# Reading a minibinder's interface with MT3445

The surface this binder covers on MT3445, an uncharacterized methyltransferase from Mycobacterium tuberculosis, is made mostly of helices and loops, with aromatic and aliphatic side chains among polar and charged ones. The binder has 72 residues and four helices.

Target sequence: MTCSRRDMSLSFGSAVGAYERGRPSYPPEAIDWLLPAAARRVLDLGAGTGKLTTRLVERGLDVVAVDPIPEMLDVLRAALPQTVALLGTAEEIPLDDNSVDAVLVAQAWHWVDPARAIPEVARVLRPGGRLGLVWNTRDERLGWVRELGEIIGRDGDPVRDRVTLPEPFTTVQRHQVEWTNYLTPQALIDLVASRSYCITSPAQVRTKTLDRVRQLLATHPALANSNGLALPYVTVCVRATLA

Starting binder: MTAFERRREDARRAFRAGEITSRYELLMEIVVAIFLYFFENGGEALTIEEWEELLDDFDVSPEEHNEFANSL

Co-folded model of the target and the binder:
């Protein structure tokens, strides 16, 4: 039996959704800080499978999701069937001038071309609108979390620390929200196995990565006698206002 | 031709034609192609050689790909 193009697309979308569901969400405090108080219409730029989009829709906002990858938007639409989801890039946003109160970018800003993206974000924002950037990072001040990062890759804090937002954006402000993800050792292994890094790794690398995580869980003094883990995160936020 | 092979070839052609103008989009095309391979093959991953060949098609280093995939 050969798998049809339609069957392959549905299987791909379901599998991506399943693998991404274990990823951390964004704390309400971070979203509150990013959004203007009177915001009604918000663009989730680089929305992917809709992790941030979901948090925005739950607040009753009018949300537009934009991502360049159709398969990601298929997953998003399945989860959020009433949300507007459009193909596009940060460098060419498929929205009219002055059409949203805020543009939010989760995880992706350091991959855009700011020379092209800044004018586009400014164009779609209403006067006084806000650009907000957000990243979830594991808190590597804790030793076993740092060791985990050595195994599975670290979040790119140095890049986030260097983010600048030029004119026409003003009043660049930064905020951090500390929180904890509580999970079992098996849930941590499943989380790692479902991450894009692990899925996209070559076969030998994937096997080695998972074995090293199992070894860390079995032998680290902070973890060895626990049936539950406290995985600390820091959500890093940056915001600026369109002048 | 498998879904992986079609996606890889389509993305390579678009890349060579200068049609992929977003770095995020380019890096995501690679991720999507590998996801297709993974699911077509029952959860088996590319060999190191196949993986490096794929990245070379798009002038993407292992380091950049890994950093991007970690951010997803």
């Amino acid at each position: 039996m050969t798998c049809s193009r339609r069957d392959m697309s549905l299987s791909f979308g379901s599998a991506v959704g399943a693998y991404e569901r274990g990823r951390p969400s964004y704390p309400p405090e971070a979203i509150d800080w990013l959004l203007p108080a009177a915001a009604r219409r918000v663009l989730d730029l680089g929305a992917g499978t809709g992790k941030l989009t979901t948090r925005l829709v739950e607040r009753g906002l009018d949300v537009v999701a934009v991502d360049p990858i159709p398969e990601m938007l298929d997953v998003l639409r399945a989860a959020l069937p009433q949300t507007v989801a459009l193909l596009g890039t940060a460098e060419e946003i498929p929205l009219d001038d002055n059409s949203v109160d805020a543009v939010l970018v989760a995880q992706a800003w350091h991959w855009v071309d700011p020379a092209r993206a800044i004018p586009e974000v400014a164009r779609v924002l209403r006067p006084g609108g806000r650009l907000g950037l957000v990243w979830n990072t594991r808190d590597e001040r804790l030793g076993w979390v740092r060791e985990l990062g050595e195994i599975i890759g670290r979040d790119g804090d140095p890049v986030r620390d260097r983010v600048t937002l030029p004119e026409p954006f003003t009043t660049v402000q930064r905020h951090q929200v500390e929180w904890t993800n509580y999970l079992t050792p098996q849930a941590l292994i499943d989380l790692v196995a479902s991450r894009s890094y692990c899925i996209t790794s070559p076969a030998q690398v994937r096997t080695k990565t998972l074995d090293r995580v199992r070894q860390l869980l079995a032998t680290h003094p902070a973890l060895a006698n626990s049936n539950g883990l406290a995985l600390p995160y820091v959500t890093v936020c940056v915001r600026a206002t369109l002048a | 031709m498998t879904a992986f092979e079609r996606r890889r070839e389509d993305a390579r052609r678009a890349f060579r034609a200068g049609e992929i103008t977003s770095r995020y989009e380019l890096l995501m095309e690679i991720v999507v192609a590998i996801f297709l391979y993974f699911f077509e093959n029952g959860g088996e991953a590319l060999t190191i050689e196949e993986w490096e060949e794929l990245l070379d098609d798009f002038d993407v280093s292992p380091e950049e790909h890994n950093e991007f995939a970690n951010s997803l």

All structures and binding outcomes here come from computation, not measurement. Each variant makes one swap in the binder and is compared with the baseline, the best design so far.

## Helix 2 and the loop leading into it

Problem: The binder's loop residue Thr21 hydrogen-bonds through its backbone to target Arg116. What does Thr21Ile do to predicted affinity?

Solution: It leaves it about the same. Isoleucine keeps the hydrogen bond and adds contact with target Glu92. A backbone bond presumably has little need of threonine's hydroxyl. Thr21 stays.

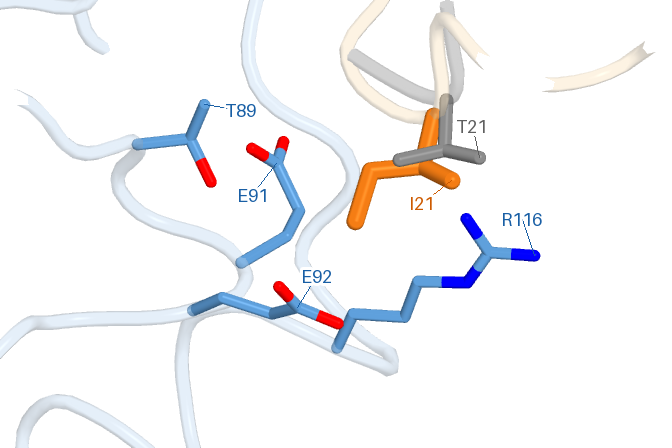
Thr21Ile, with the old side chain gray, the new one orange, and target Thr89, Glu91, Glu92 and Arg116 blue. Throughout, dashed lines are the polar contacts of just the one model drawn; the text follows the consensus of the predictions, so the two can differ.

Problem: Glu29, in binder helix 2, only grazes target Ile69. Is the Glu29Trp variant predicted to be the better binder?

Solution: No, it is comparable, and Glu29 remains. The indole lies against target Ile69 and Pro70, but the binder's tail loses hydrogen bonds to target Arg195 and Arg23, which may offset the added packing.

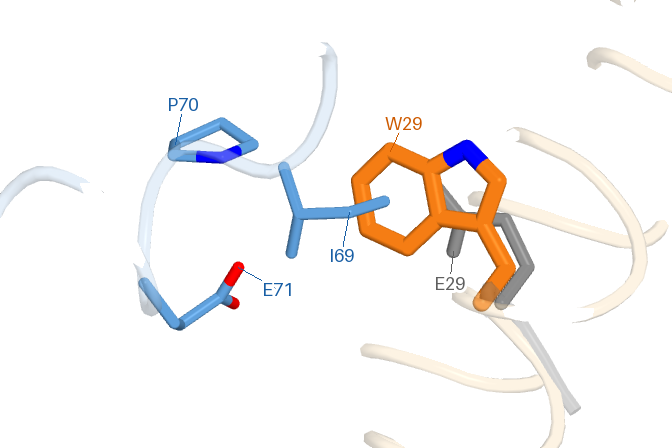
Glu29Trp beside target Ile69, Pro70 and Glu71.

Problem: Further along helix 2, Ile34 rests against target Thr200. What is Ile34Leu likely to do to binding?

Solution: It is predicted to enhance it, and Leu34 joins the baseline. Leucine meets the same Thr200, so the contacts alone do not explain the gain. Lacking isoleucine's branch next to the backbone, it may sit more comfortably in a helix.

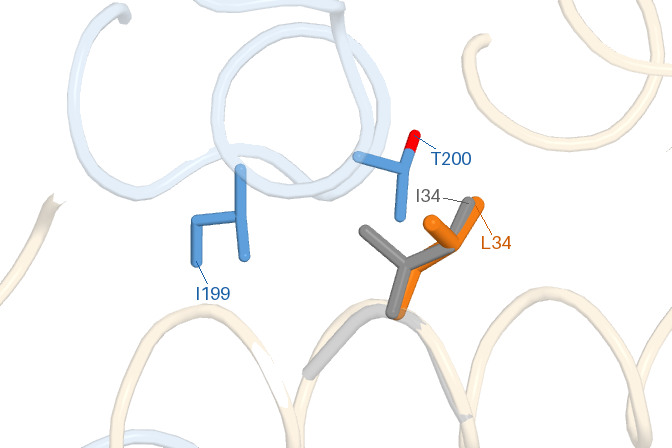
Ile34Leu with target Ile199 and Thr200.

Problem: Return to binder Thr21 and its backbone bond to target Arg116. Is predicted binding gained or reduced with Thr21Glu?

Solution: Slightly reduced, so threonine stays. Glutamate keeps the bond and forms a salt bridge with Arg116, but also approaches target Glu92. Since uncharged isoleucine is tolerated here, repulsion between the carboxylates may outweigh the new attraction.

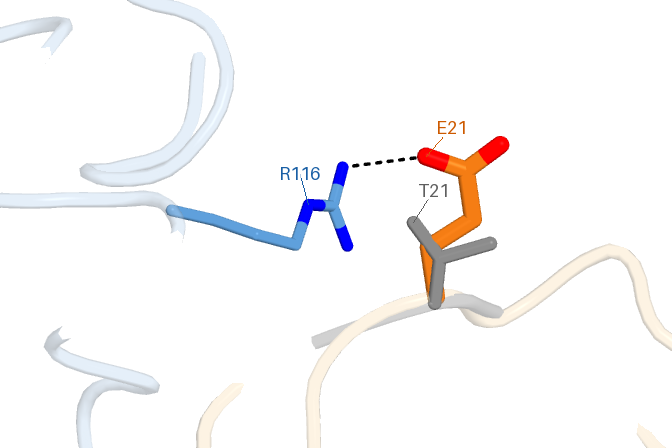
Thr21Glu next to target Arg116.

Problem: In the same binder loop, Ser22 sits against target Thr89. How does the Ser22Arg variant compare with the baseline in predicted affinity?

Solution: It falls short and is set aside. Arginine forms a salt bridge with target Asp113 while pressing against the like-charged target Arg116. The binder shifts, losing its Thr21 backbone bond and the salt bridge from its Arg7 to target Glu71. The long, charged side chain probably cannot fit the original arrangement.

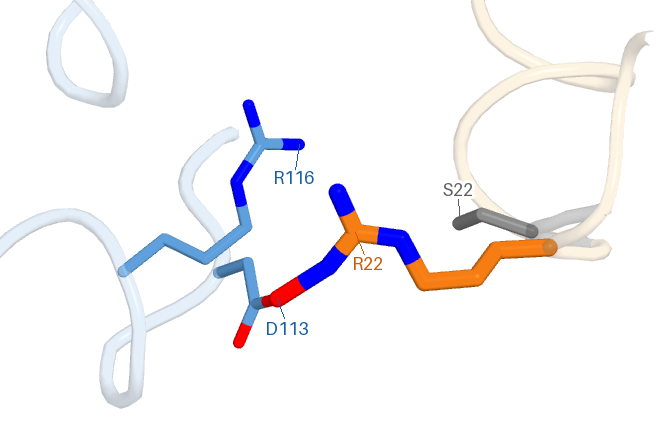
Ser22Arg with target Asp113 and Arg116, the old binder superimposed on the new pose.

## The C-terminus and the far end of helix 2

Problem: The binder's last residue, Leu72, touches target Ser196, and its backbone hydrogen-bonds to target Tyr19 and Arg23. What does Leu72Tyr do to modelled affinity?

Solution: It reduces it, so Leu72 stays. The backbone bonds survive, but the ring lies against Tyr19 instead of Ser196, and binder Phe35 parts from target Phe12. The larger side chain may disturb neighbouring packing more than its new contacts repay.

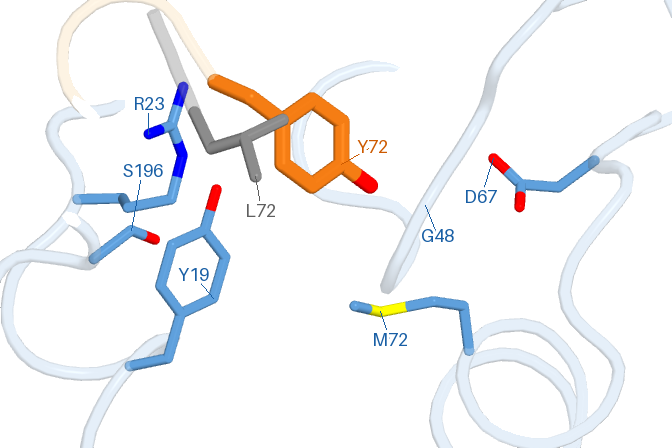
Leu72Tyr among target residues including Tyr19, Arg23 and Ser196.

Problem: Glu40, late in binder helix 2, leans on target Met8. Is the Glu40Val variant predicted to bind better?

Solution: No, it is predicted to bind worse, and Glu40 is retained. Valine finds no lasting partner, and binder Ala69 and Asn70 lose contact with target Tyr197. Shorter and branched near the backbone, valine plausibly gives up both reach and helix stability.

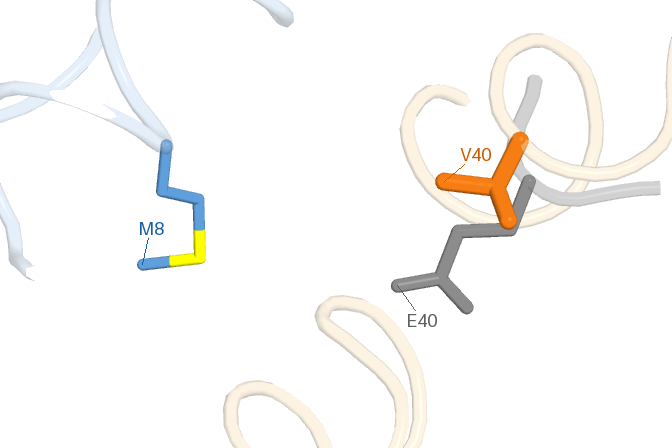
Glu40Val near target Met8.

Problem: In the binder loop after helix 2, Ala45 contacts target Pro202 and Ala203. What should we expect Ala45Gly to do to binding?

Solution: The prediction is stronger binding, and Gly45 is carried forward with Leu34. Glycine merely brushes target Ser201 and Ala203, so added packing is not the explanation. Its backbone freedom may ease the loop, where neighbouring Leu46 hydrogen-bonds to the backbone of target Ala203.

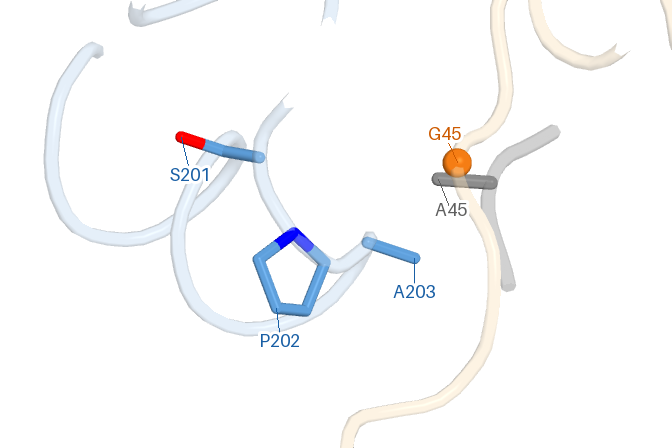
Ala45Gly alongside target Ser201, Pro202 and Ala203.

Problem: Gly42, in that same loop, has no consistent contact with the target. Is computed binding gained or reduced with Gly42Asn?

Solution: Neither; it is essentially unchanged. Asparagine also finds no regular partner, which probably explains why its amide matters so little. The baseline keeps Gly42.

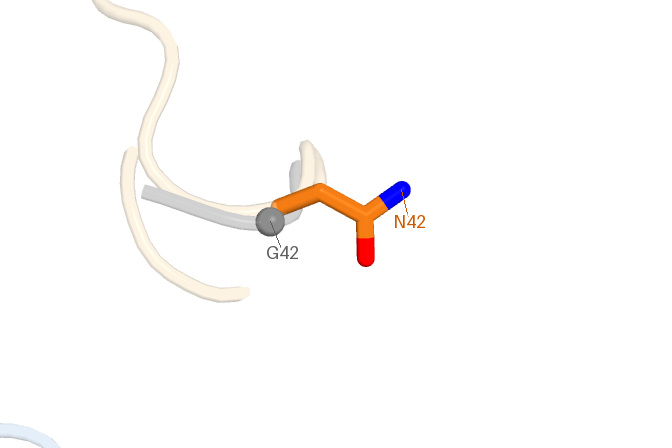
Gly42Asn, with no target residue near enough to be drawn.

## The middle of helix 2

Problem: Binder Val32 nestles against target Phe12. How does the Val32Trp variant compare with the baseline in modelled affinity?

Solution: It matches it closely, and Val32 stays. Tryptophan spreads across target Phe12, Ala15, Val16, Tyr19 and Met72. Meanwhile binder Met28 loses target Met72, and binder Tyr24 loses target Trp111, so the large ring seems to trade existing contacts for new ones.

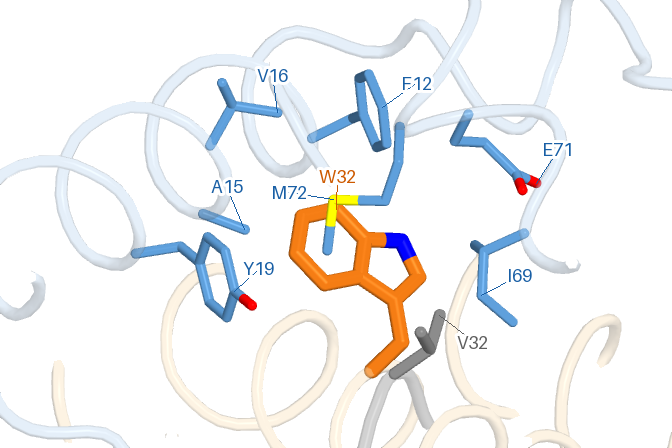
Val32Trp amid target residues including Phe12, Ala15, Val16, Tyr19 and Met72.

Problem: One turn along, binder Leu36 covers target Met8 and Phe12. What does Leu36Glu do to predicted affinity?

Solution: It leaves it largely alone, and the swap is not kept. Glutamate still touches Phe12, but loses Met8 and comes near the like-charged target Glu71. These changes look unfavourable, and the contacts do not clearly explain the tolerance.

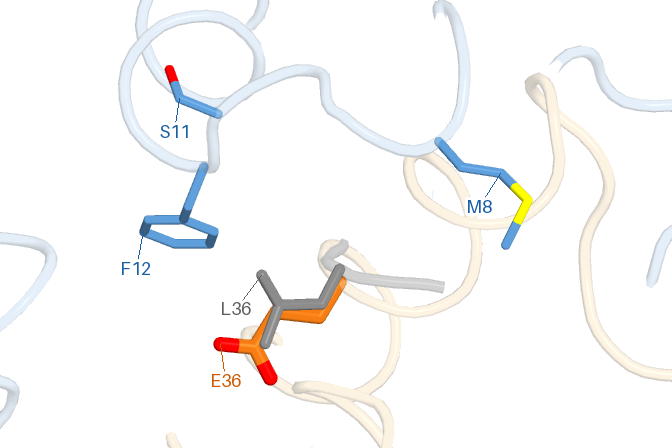
Leu36Glu with target Met8, Ser11 and Phe12.

Problem: The baseline's Leu34 lies against target Thr200. Is the Leu34Met variant predicted to be the stronger binder?

Solution: No, the two are comparable, so Leu34 remains. Methionine also contacts Thr200. Like leucine, and unlike the original isoleucine, it is unbranched at the beta carbon, which fits the idea that this position prefers a helix-friendly hydrophobic residue.

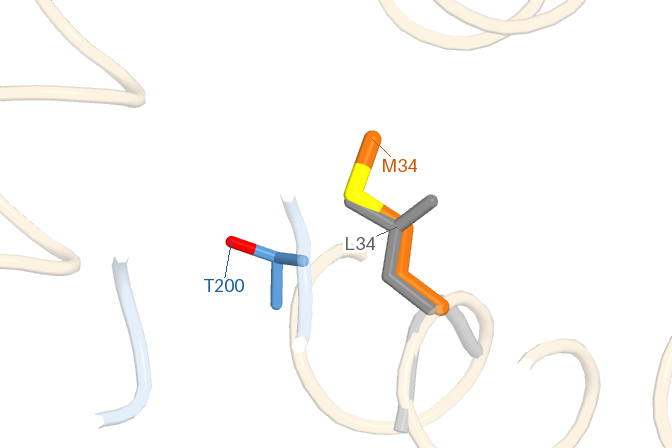
Leu34Met against target Thr200.

## Around target Trp111 and Glu71

Problem: Ser71, in binder helix 4, hydrogen-bonds to target Trp111 and, through its backbone, to target Gln107. What is Ser71Met likely to do to binding?

Solution: Little or nothing, by prediction, and serine stays. Methionine keeps the backbone bond and settles against target Gln107, Ala108 and Trp111. That packing may roughly compensate for the lost hydrogen bond to Trp111.

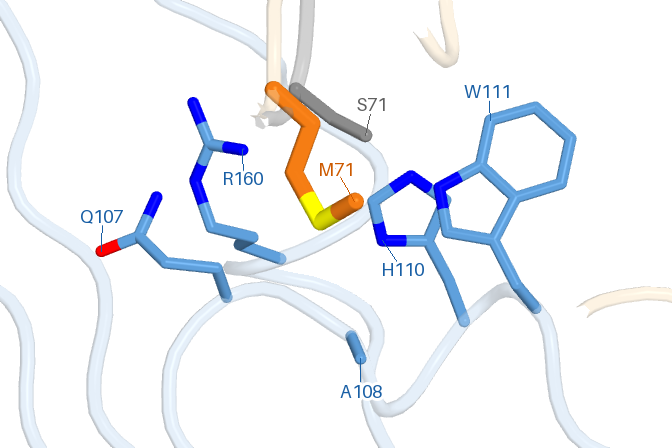
Ser71Met with target Gln107, Ala108, His110, Trp111 and Arg160.

Problem: Arg7, in binder helix 1, touches target Met8 and forms a salt bridge with target Glu71. Is predicted binding gained or reduced with Arg7Lys?

Solution: Gained, slightly, and Lys7 enters the baseline. Lysine preserves the salt bridge and rests against Glu71 rather than Met8, while binder Val32 also picks up contact with that glutamate. The shorter cation may fit this spot a little more snugly.

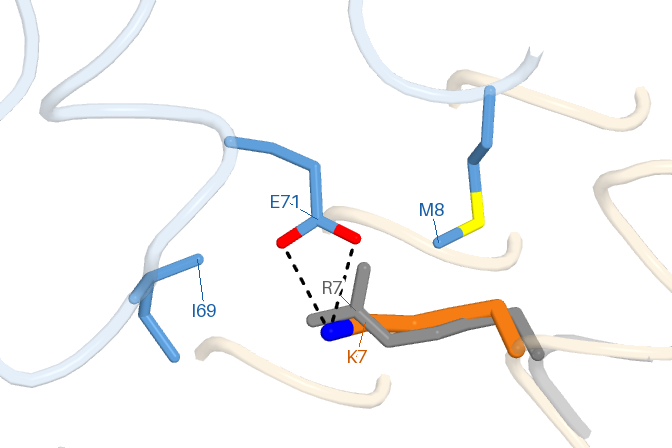
Arg7Lys near target Met8, Ile69 and Glu71.

Problem: The binder's own Arg23, at the start of helix 2, makes only glancing contact with target Trp111. How does the Arg23Met variant compare with the baseline in computed affinity?

Solution: It is a close match, and arginine is retained. Methionine likewise only skims Trp111, suggesting that this position is too peripheral for a hydrophobic side chain to profit from the ring.

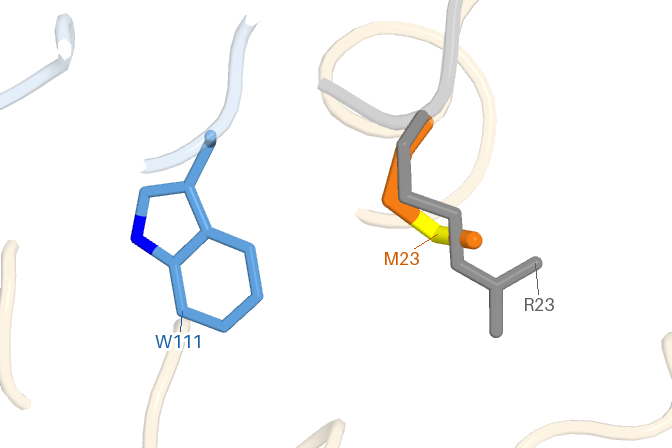
Arg23Met beside target Trp111.

## The interface as a whole

The best design combines Ile34Leu, Ala45Gly and Arg7Lys. It is predicted to bind far better than the starting design, and its interface is modelled with confidence.

Final binder: MTAFERKREDARRAFRAGEITSRYELLMEIVVALFLYFFENGGEGLTIEEWEELLDDFDVSPEEHNEFANSL

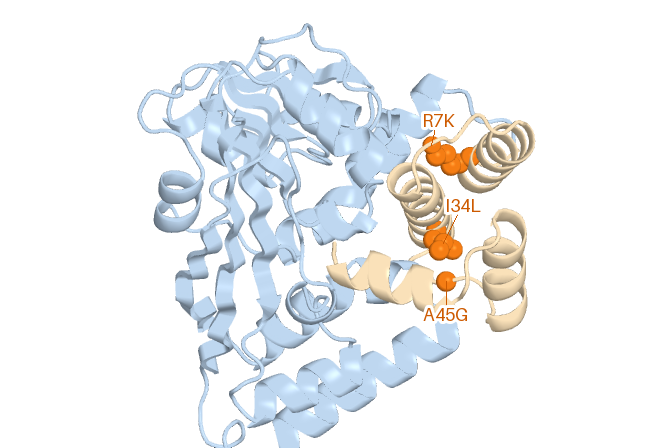
The final complex, with the target pale blue, the binder pale orange and the side chains that differ from the start as orange spheres.

What, then, does this target want? The predictions favor a largely hydrophobic face on helix 2. Binder Tyr24 and Leu27 meet target Trp111, and binder Met28 meets target Ile69 and Met72. Binder Val32, Phe35 and Leu36 gather around target Phe12, while binder Phe35, Phe38 and Phe39 share target Ile199. Helix 4 adds packing around Trp111, and binder Trp51 and His65 hydrogen-bond to target Thr200. Most of these positions are never swapped, so their importance is inferred from the modelled structure.

Around that core, the predictions favor leucine or methionine at binder position 34, glycine at 45 and, by a slight margin, lysine at 7 opposite target Glu71. They favor keeping the small Ser22, the long Glu40 and the aliphatic Leu72, avoiding arginine, valine and tyrosine at those respective positions, and they lean mildly against glutamate at 21. Extra contact alone is a poor guide: tryptophan at 29 or 32 brings no predicted gain, and the new salt bridges at 21 and 22, each beside a like charge, come with weaker predicted binding.